# A nanobody against a Flavobacteriaceae response regulator

The starting design is a nanobody modelled against a putative two-component system response regulator from Flavobacteriaceae, possibly a single domain of it.

Target sequence: MKIKTAIADDNTFLITAIKEKLSFFDNIDLKFTALNGAELLAKLNDNYNIDIILMDIEMPVLNGIETTELVKQKYPHIKIIMLTVFDNDENIFNAIKAGQMVIY

Starting nanobody: QVQLQESGGGVVGPGGSLRLACAFSGRSVSSFIAAWFRQTPGEERDFVAAIAAGKDETSYGDFVEGRFTITRDNAKNTVNLQMNFLKPEDTADYYCAALLIDPNKEPTFYWGQGTQVTVSS

A model of the two together, with the target as the first chain:
């Protein structure tokens, strides 16, 4: 079964790069992307079934820390991987497989 | 009870302008992150703009390209979307949305019923 994944990051170039790298892994299903935490939460509210969110910290309107708190409150089974703890695509993929989460 | 009601949609020629308004009832608009989304039939909703709760920080979808401005008017209890230099591809139903941030409650989304914008060539 594919890992249903979403990305939240205000940098569209980074989103595109992550999407491209994730496309090489046939067990990852990227369901949607979001430019800020409010957009992310709105899309989750539309009944997307998501396993993992790749979450950037620095986003406008609702940042990644604030968004993480709200997601865990409403969707406690979604795992969140903070992008700012990784500096390459291999580390992101390994974190998805391991289910790693950073909470502050 | 919180309710959102959009207004200001209509038909305009290319290059024209419209101002959408979203009226909040039941609670002060300053308590919400407010946003606009748009949708064409058969497609998913597109993010248009958002404004942070209690401050003027904003975010826009890439397609906006500086043409739209989201603002909050606390006195009128509204969130507004000024839309300039409209193009045919901006034709859509525009929805107001709001996220209530309350430290003691689950986050709750509220949606308006939508207002149609048609840019005819």
């Amino acid at each position: 079964m594919k890992i249903k994944t979403a990305i939240a990051d205000d940098n569209t170039f980074l989103i595109t790069a992550i999407k491209e790298k994730l496309s090489f892994f046939d067990n990852i299903d990227l369901k949607f992307t979001a430019l800020n935490g409010a957009e992310l939460l709105a899309k989750l509210n539309d009944n997307y079934n998501i396993d993992i969110i790749l979450m950037d910290i620095e986003m406008p309107v609702l940042n990644g820390i604030e968004t993480t708190e709200l997601v865990k409150q409403k969707y406690p089974h979604i795992k969140i991987i903070m992008l700012t703890v990784f500096d390459n695509d291999e580390n992101i993929f390994n974190a998805i497989k391991a289910g790693q989460m950073v909470i502050y | 009870q919180v309710q959102l009601q959009e207004s200001g949609g209509g038909v305009v020629g290319p290059g024209g302008s419209l101002r959408l308004a979203c009226a909040f009832s039941g609670r002060s608009v300053s308590s919400f992150i407010a946003a606009w989304f748009r949708q064409t039939p058969g497609e998913e909703r597109d993010f248009v703009a958002a404004i942070a709760a209690g401050k003027d920080e904003t975010s826009y979808g890439d397609f906006v390209e500086g043409r739209f401005t989201i603002t909050r008017d606390n006195a009128k209890n509204t969130v507004n979307l000024q839309m300039n230099f409209l193009k045919p591809e901006d034709t859509a139903d525009y929805y107001c949305a709001a996220l209530l941030i309350d430290p003691n409650k689950e986050p709750t989304f509220y949606w308006g019923q939508g207002t149609q914008v048609t840019v005819s060539s």

Numbering runs sequentially along each chain, without an antibody scheme. The binder's CDR2 lies over the target loop bearing P60 and V61, while CDR3 meets helical target residues L41, A42, L70 and K74. The framework also contributes: binder F37 and F47 touch target E39, E44 hydrogen-bonds to target Y48, and R45 forms a salt bridge with target D46.

All structures and outcomes here are computed, and none has experimental confirmation. Each mutant is built on the best design so far and compared with it. Substitutions always refer to the binder.

## The CDR2 and CDR3 contacts

Problem. In CDR2, A50 touches target V61, while S59 hydrogen-bonds to target N36 and touches P60. CDR3's L99 grazes target L41 and L62. Would A50N, S59A and L99S be predicted to mature affinity?

Solution. No, predicted affinity erodes sharply, and no reliable pose emerges. Losing the serine hydroxyl or putting polar groups against nonpolar surface could be responsible.

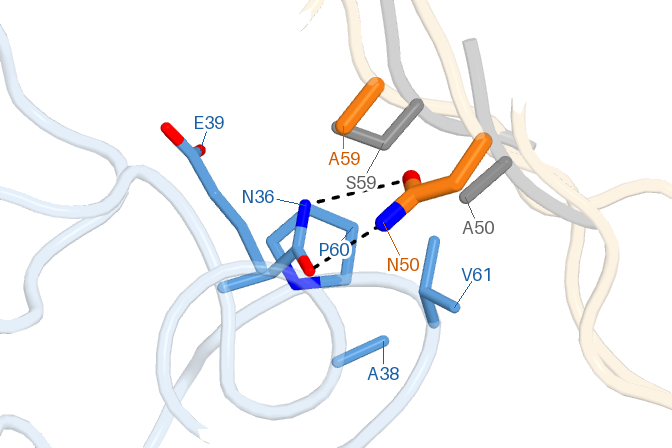
S59A and A50N near target N36, P60 and V61, with old side chains gray, new ones orange and target residues blue. Only one of the repeated predictions is pictured each time, with dashes for its possible hydrogen bonds; the text follows the consensus of the predictions, so the two can differ.

Problem. CDR2's E57 rests on target P60 and hydrogen-bonds to the V61 backbone. CDR3's P107 touches target L70 and K74, with a backbone hydrogen bond to K74. What would you expect E57Y, S59R and P107A to do to binding?

Solution. Probably weaken it greatly. The model cannot place the binder with confidence. Two large side chains may crowd the target loop, while alanine offers L70 less surface.

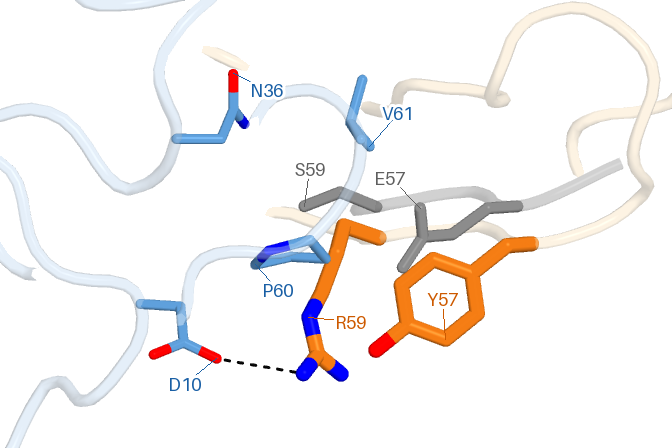
S59R and E57Y near target N36, P60 and V61.

Problem. In CDR3, N104 has no steady contact, E106 touches target K74, and F109 lies on target L41 and A42. With N104G, E106N and F109V, would the modelled hold be firmer?

Solution. Yes, the predicted hold is firmer, and all three carry forward. N106 still touches K74 and adds a hydrogen bond to target Q73. V109 meets target A42 and N45, and binder L99 settles on L41. The added contacts may help, but no single substitution earns the credit.

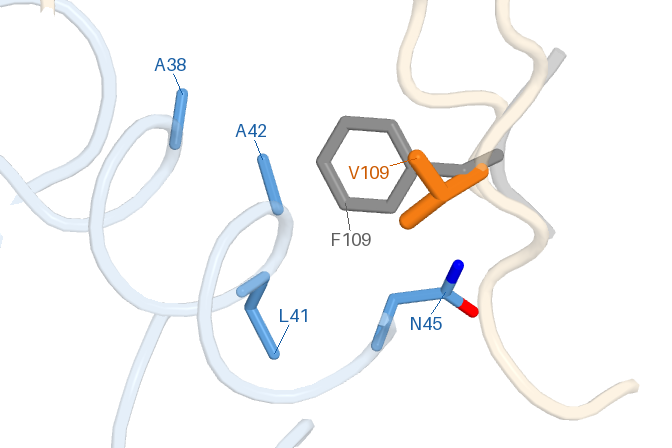
F109V near target L41, A42 and N45.

Problem. CDR2's T58 grazes target P60 and V61. In CDR3, L99 now touches target A38 and L41, and I101 touches target L70. Would T58N, L99T and I101T mature predicted affinity?

Solution. No, predicted affinity falls. N58 and T101 keep their predecessors' contacts, but T99 only brushes L41. Threonine is probably too short and polar to replace leucine here.

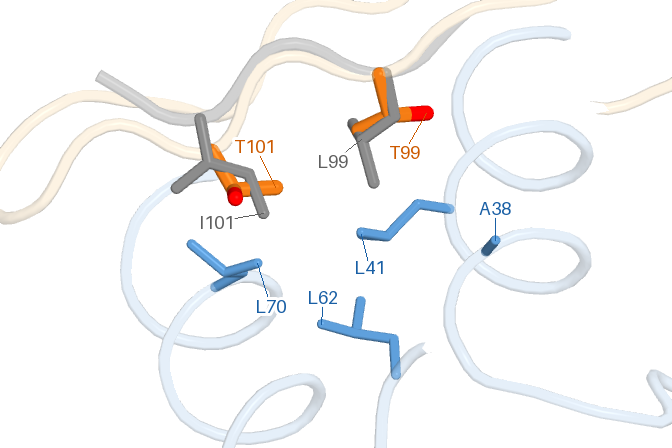
L99T and I101T near target A38, L41 and L70.

## Position 109 and the surrounding loops

Problem. V109 sits against target A42 and N45. What would you expect V109Y to do to binding?

Solution. Probably strengthen it, so tyrosine is kept. It covers target L41 and A42 and hydrogen-bonds to the A38 backbone, apparently outweighing the loss of binder L99's packing on L41.

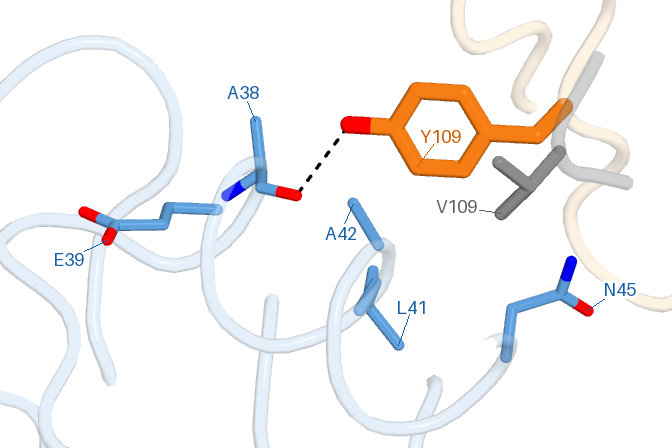
V109Y near target A38, L41, A42 and N45.

Problem. CDR1's S28 and CDR2's K55 have no steady target contacts, while Y109 reaches target A38. With S28P, K55R and Y109V, would the modelled grip tighten?

Solution. No, it is predicted to loosen. R55 hydrogen-bonds to the target V61 backbone and binder L99 regains L41, but the A38 bond disappears and binder I101 leaves target L62. Undoing the tyrosine plausibly contributes.

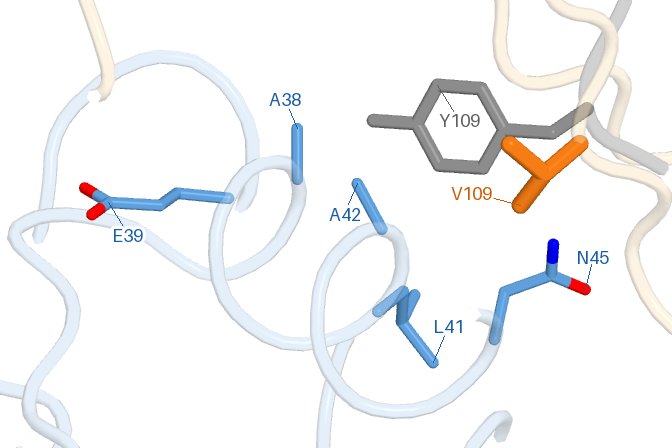
Y109V near target A38, L41, A42 and N45.

Problem. E57 and S59 flank target P60, and Y109 covers target L41 and A42. Would E57F, S59Y and Y109N count as affinity-maturing in the model?

Solution. No, predicted affinity drops steeply, with no trustworthy pose. All three hydrogen-bonding side chains change at once, and two rings may be too bulky for CDR2.

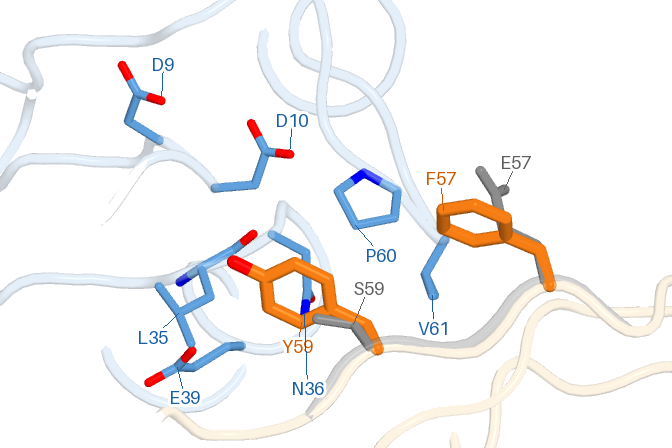
S59Y and E57F, laid onto the earlier pose, near target N36, P60 and V61.

Problem. E57 bonds to target V61, N106 bonds to target Q73, and P107 touches target L70 and K74. How would you expect E57S, N106D and P107V to affect binding?

Solution. Probably weaken it greatly. S57 keeps the V61 bond but loses P60, D106 disengages, and V107 retains only L70. Binder K105 gains a salt bridge to target E69 but loses its backbone bond to Q73, and binder I33 and I101 leave target V61 and L62. The scattered losses likely outweigh the new charge pair.

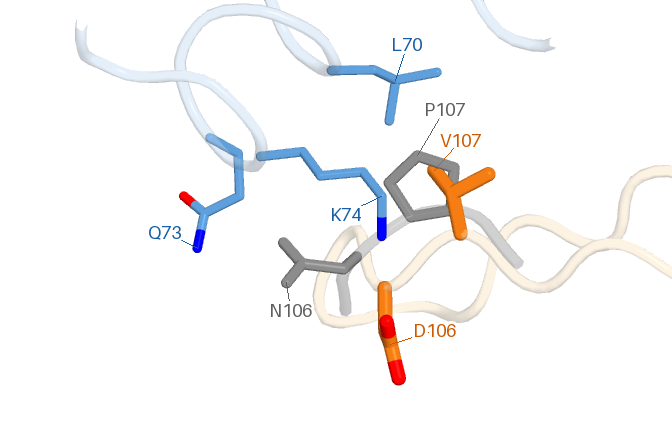
P107V and N106D near target L70, Q73 and K74.

Problem. CDR1's A34 has no steady contact, P107 meets target L70 and K74, and Y109 bonds to target A38. With A34S, P107V and Y109V, would the predicted hold be firmer?

Solution. Yes, the modelled hold is firmer, and all three are kept. V107 touches L70 and preserves the backbone bond to K74, while V109 meets target N45. Binder W111 gains a hydrogen bond to N45, F37 reaches target K43 and L99 regains L41, although the I33, I101 and K105 contacts lost in the previous mutant go again. Both valines appeared in weaker mutants, so context seems to matter.

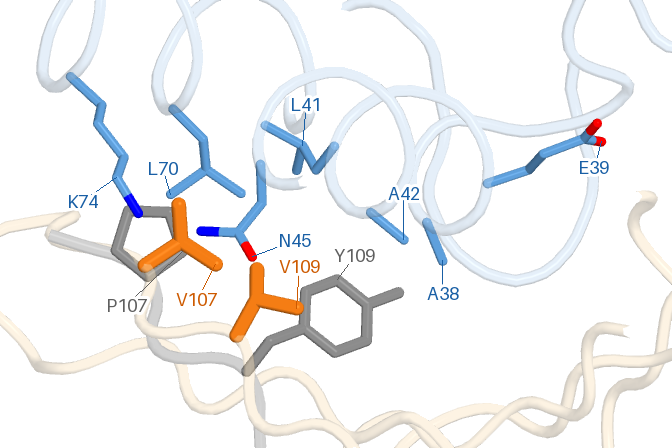
Y109V and P107V near target A38, N45, L70 and K74.

## The surface around target L70 and K74

Problem. V107 now lies on target L70, its backbone bonded to K74. Would V107K mature predicted affinity?

Solution. No, predicted affinity erodes severely, and the pose becomes uncertain. A positive charge probably suits neither the leucine nor the neighbouring lysine.

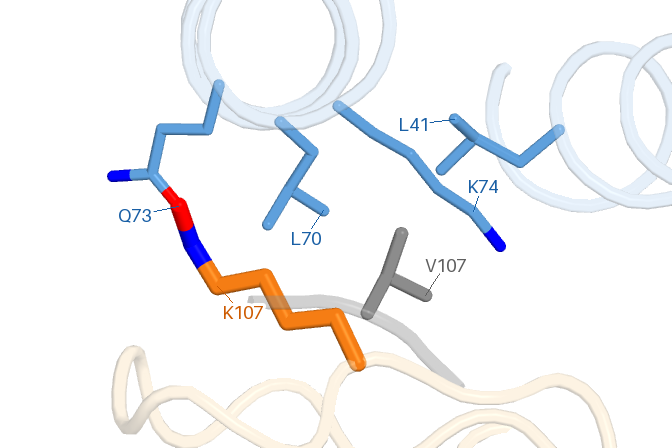
V107K near target L70, Q73 and K74.

Problem. T58 grazes target P60 and V61, CDR3's T108 grazes target K74, and V109 touches target N45. What would you expect from T58V, T108Q and V109N?

Solution. Probably much weaker binding. V58 still only grazes, Q108 makes no steady contact, and N109 keeps N45 while bonding to K74. Binder G104 and K105 gain contacts along the target's Q73 helix, but W111 loses its N45 bond. The contacts do not explain so large a drop.

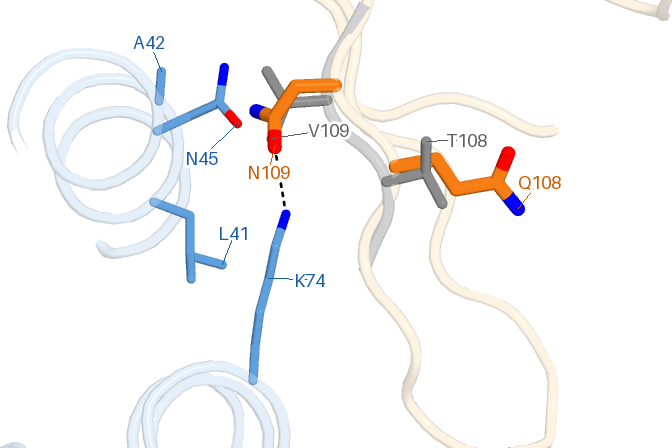
V109N and T108Q near target N45 and K74.

Problem. CDR1's I33 touches target L62, I101 touches target L70, and CDR3's K105 brushes target E69, L70 and Q73. With I33Y, I101F and K105L, would the modelled grip tighten?

Solution. No, it is predicted to be far looser, without a dependable pose. The aromatic rings may not fit where the isoleucines sit.

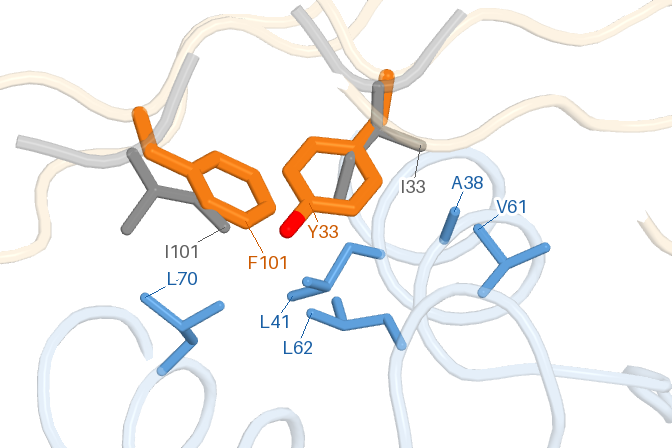
I33Y and I101F near target V61, L62 and L70.

Problem. E57 meets target P60 and V61, L99 meets target A38 and L41, and V107 meets target L70. Would E57Y, L99Y and V107G mature affinity in the model?

Solution. No, predicted affinity falls sharply, and no convincing pose remains. The tyrosines may crowd their sites, while glycine leaves nothing to cover L70.

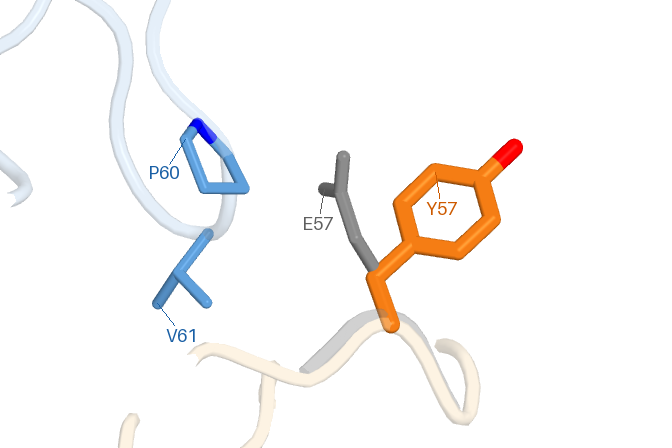
E57Y, laid onto the earlier pose, near target P60 and V61.

Problem. V107T swaps a methyl for a hydroxyl in the side chain touching target L70. What would you expect it to do to binding?

Solution. Probably weaken it greatly. T107 keeps both of valine's contacts. Binder K105 gains target E69 and L70, and V109 gains target A42, but W111 loses its N45 bond. A hydroxyl may be costly beside L70, though the contacts alone hardly explain the size of the loss.

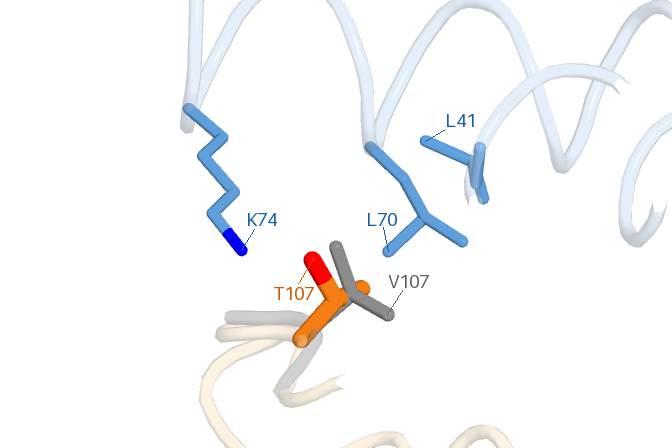
V107T near target L41, L70 and K74.

## The target V61 loop and neighbouring helices

Problem. CDR2's I51 only skims target V61. With I51V, would the predicted hold be firmer?

Solution. No, the modelled hold is about the same, and isoleucine stays. Valine skims V61 too, so the missing methyl probably contributes little.

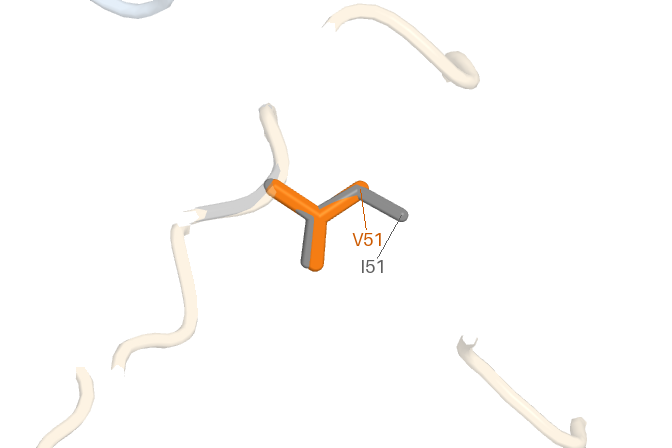
I51V, with no target residue close enough to draw.

Problem. CDR2's A52 touches target V61, S59 bonds to target N36, and L99 touches target A38 and L41. Would A52S, S59A and L99K mature predicted affinity?

Solution. No, predicted affinity erodes heavily, and the placement is unreliable. Burying a lysine against nonpolar residues or losing the N36 bond could each be costly.

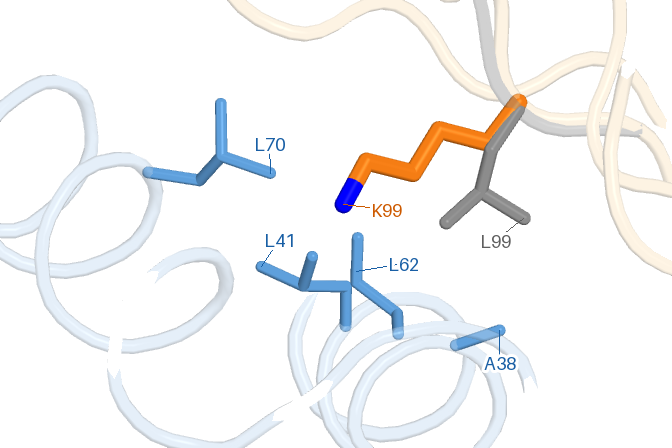
L99K, laid onto the earlier pose, near target A38, L41 and L62.

Problem. E57 rests on target P60 and bonds to the V61 backbone. What would you expect E57Y alone to do to binding?

Solution. Probably weaken it. Tyrosine merely brushes V61, losing both the bond and the P60 contact. Glutamate's flexible reach seems better suited to this loop.

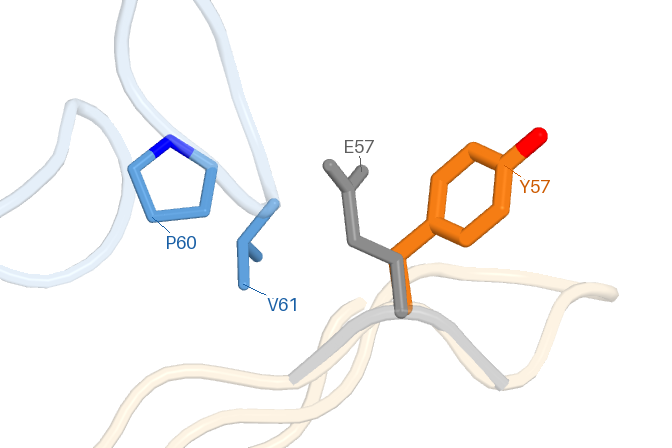
E57Y near target P60 and V61.

Problem. S28 has no steady contact, V107 meets target L70 and K74, and V109 touches target N45. With S28A, V107P and V109F, would the modelled hold be firmer?

Solution. No, it is predicted to be far less firm. P107 touches L70 and K74 without the backbone bond, and F109 spreads over target L41, A42 and N45. Binder K105 and N106 gain contacts with target Q73 and K74, but F37, L99 and W111 lose packing on target K43, L41 and A42. The ring may displace its neighbours.

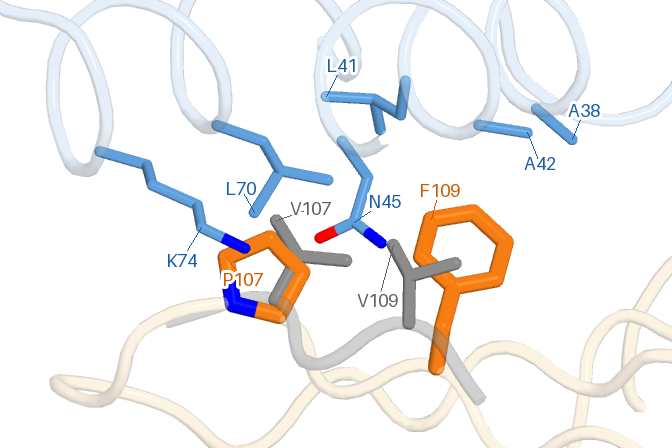
V109F and V107P near target L41, A42, L70 and K74.

## What this target wants

The best design overall carries A34S, N104G, E106N, P107V and F109V. Its modelled interface is confident, and its predicted binding is far better than the start's.

Final nanobody: QVQLQESGGGVVGPGGSLRLACAFSGRSVSSFISAWFRQTPGEERDFVAAIAAGKDETSYGDFVEGRFTITRDNAKNTVNLQMNFLKPEDTADYYCAALLIDPGKNVTVYWGQGTQVTVSS

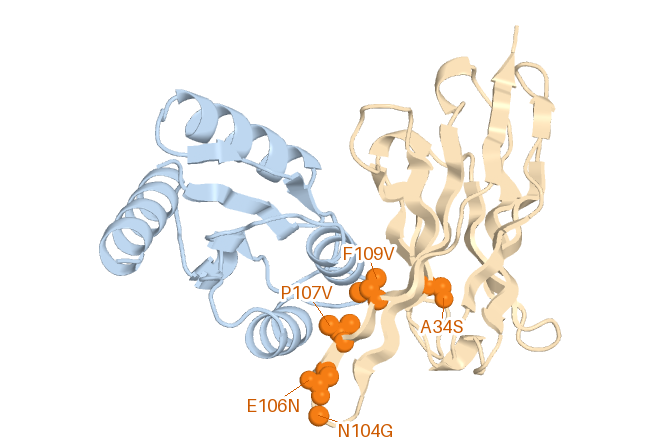
The final complex, with the target pale blue, the binder pale orange and side chains that differ from the start as orange spheres.

The predictions favor aliphatic CDR3 side chains against the target helices: L99 on target A38 and L41, and I101 and V107 on target L70. Position 107 has the clearest evidence, since lysine and threonine each cause a large predicted loss alone. N106 supplies a hydrogen bond to target Q73. Position 109 depends on context: tyrosine beats valine alongside P107, yet the best design pairs valine with S34 and V107.

In CDR2, the predictions favor keeping E57 for the target V61 backbone, S59 for target N36, and small alanines at 50 and 52 against V61, though only position 57 is tested alone. Framework residues F37, E44, R45, F47, D62 and W111 also carry the interface but are never varied.

The modelled results argue against polar or charged groups at 99 and 107, and against bulky rings at 57 and 59. They also caution against trusting a new hydrogen bond or salt bridge when existing packing is lost.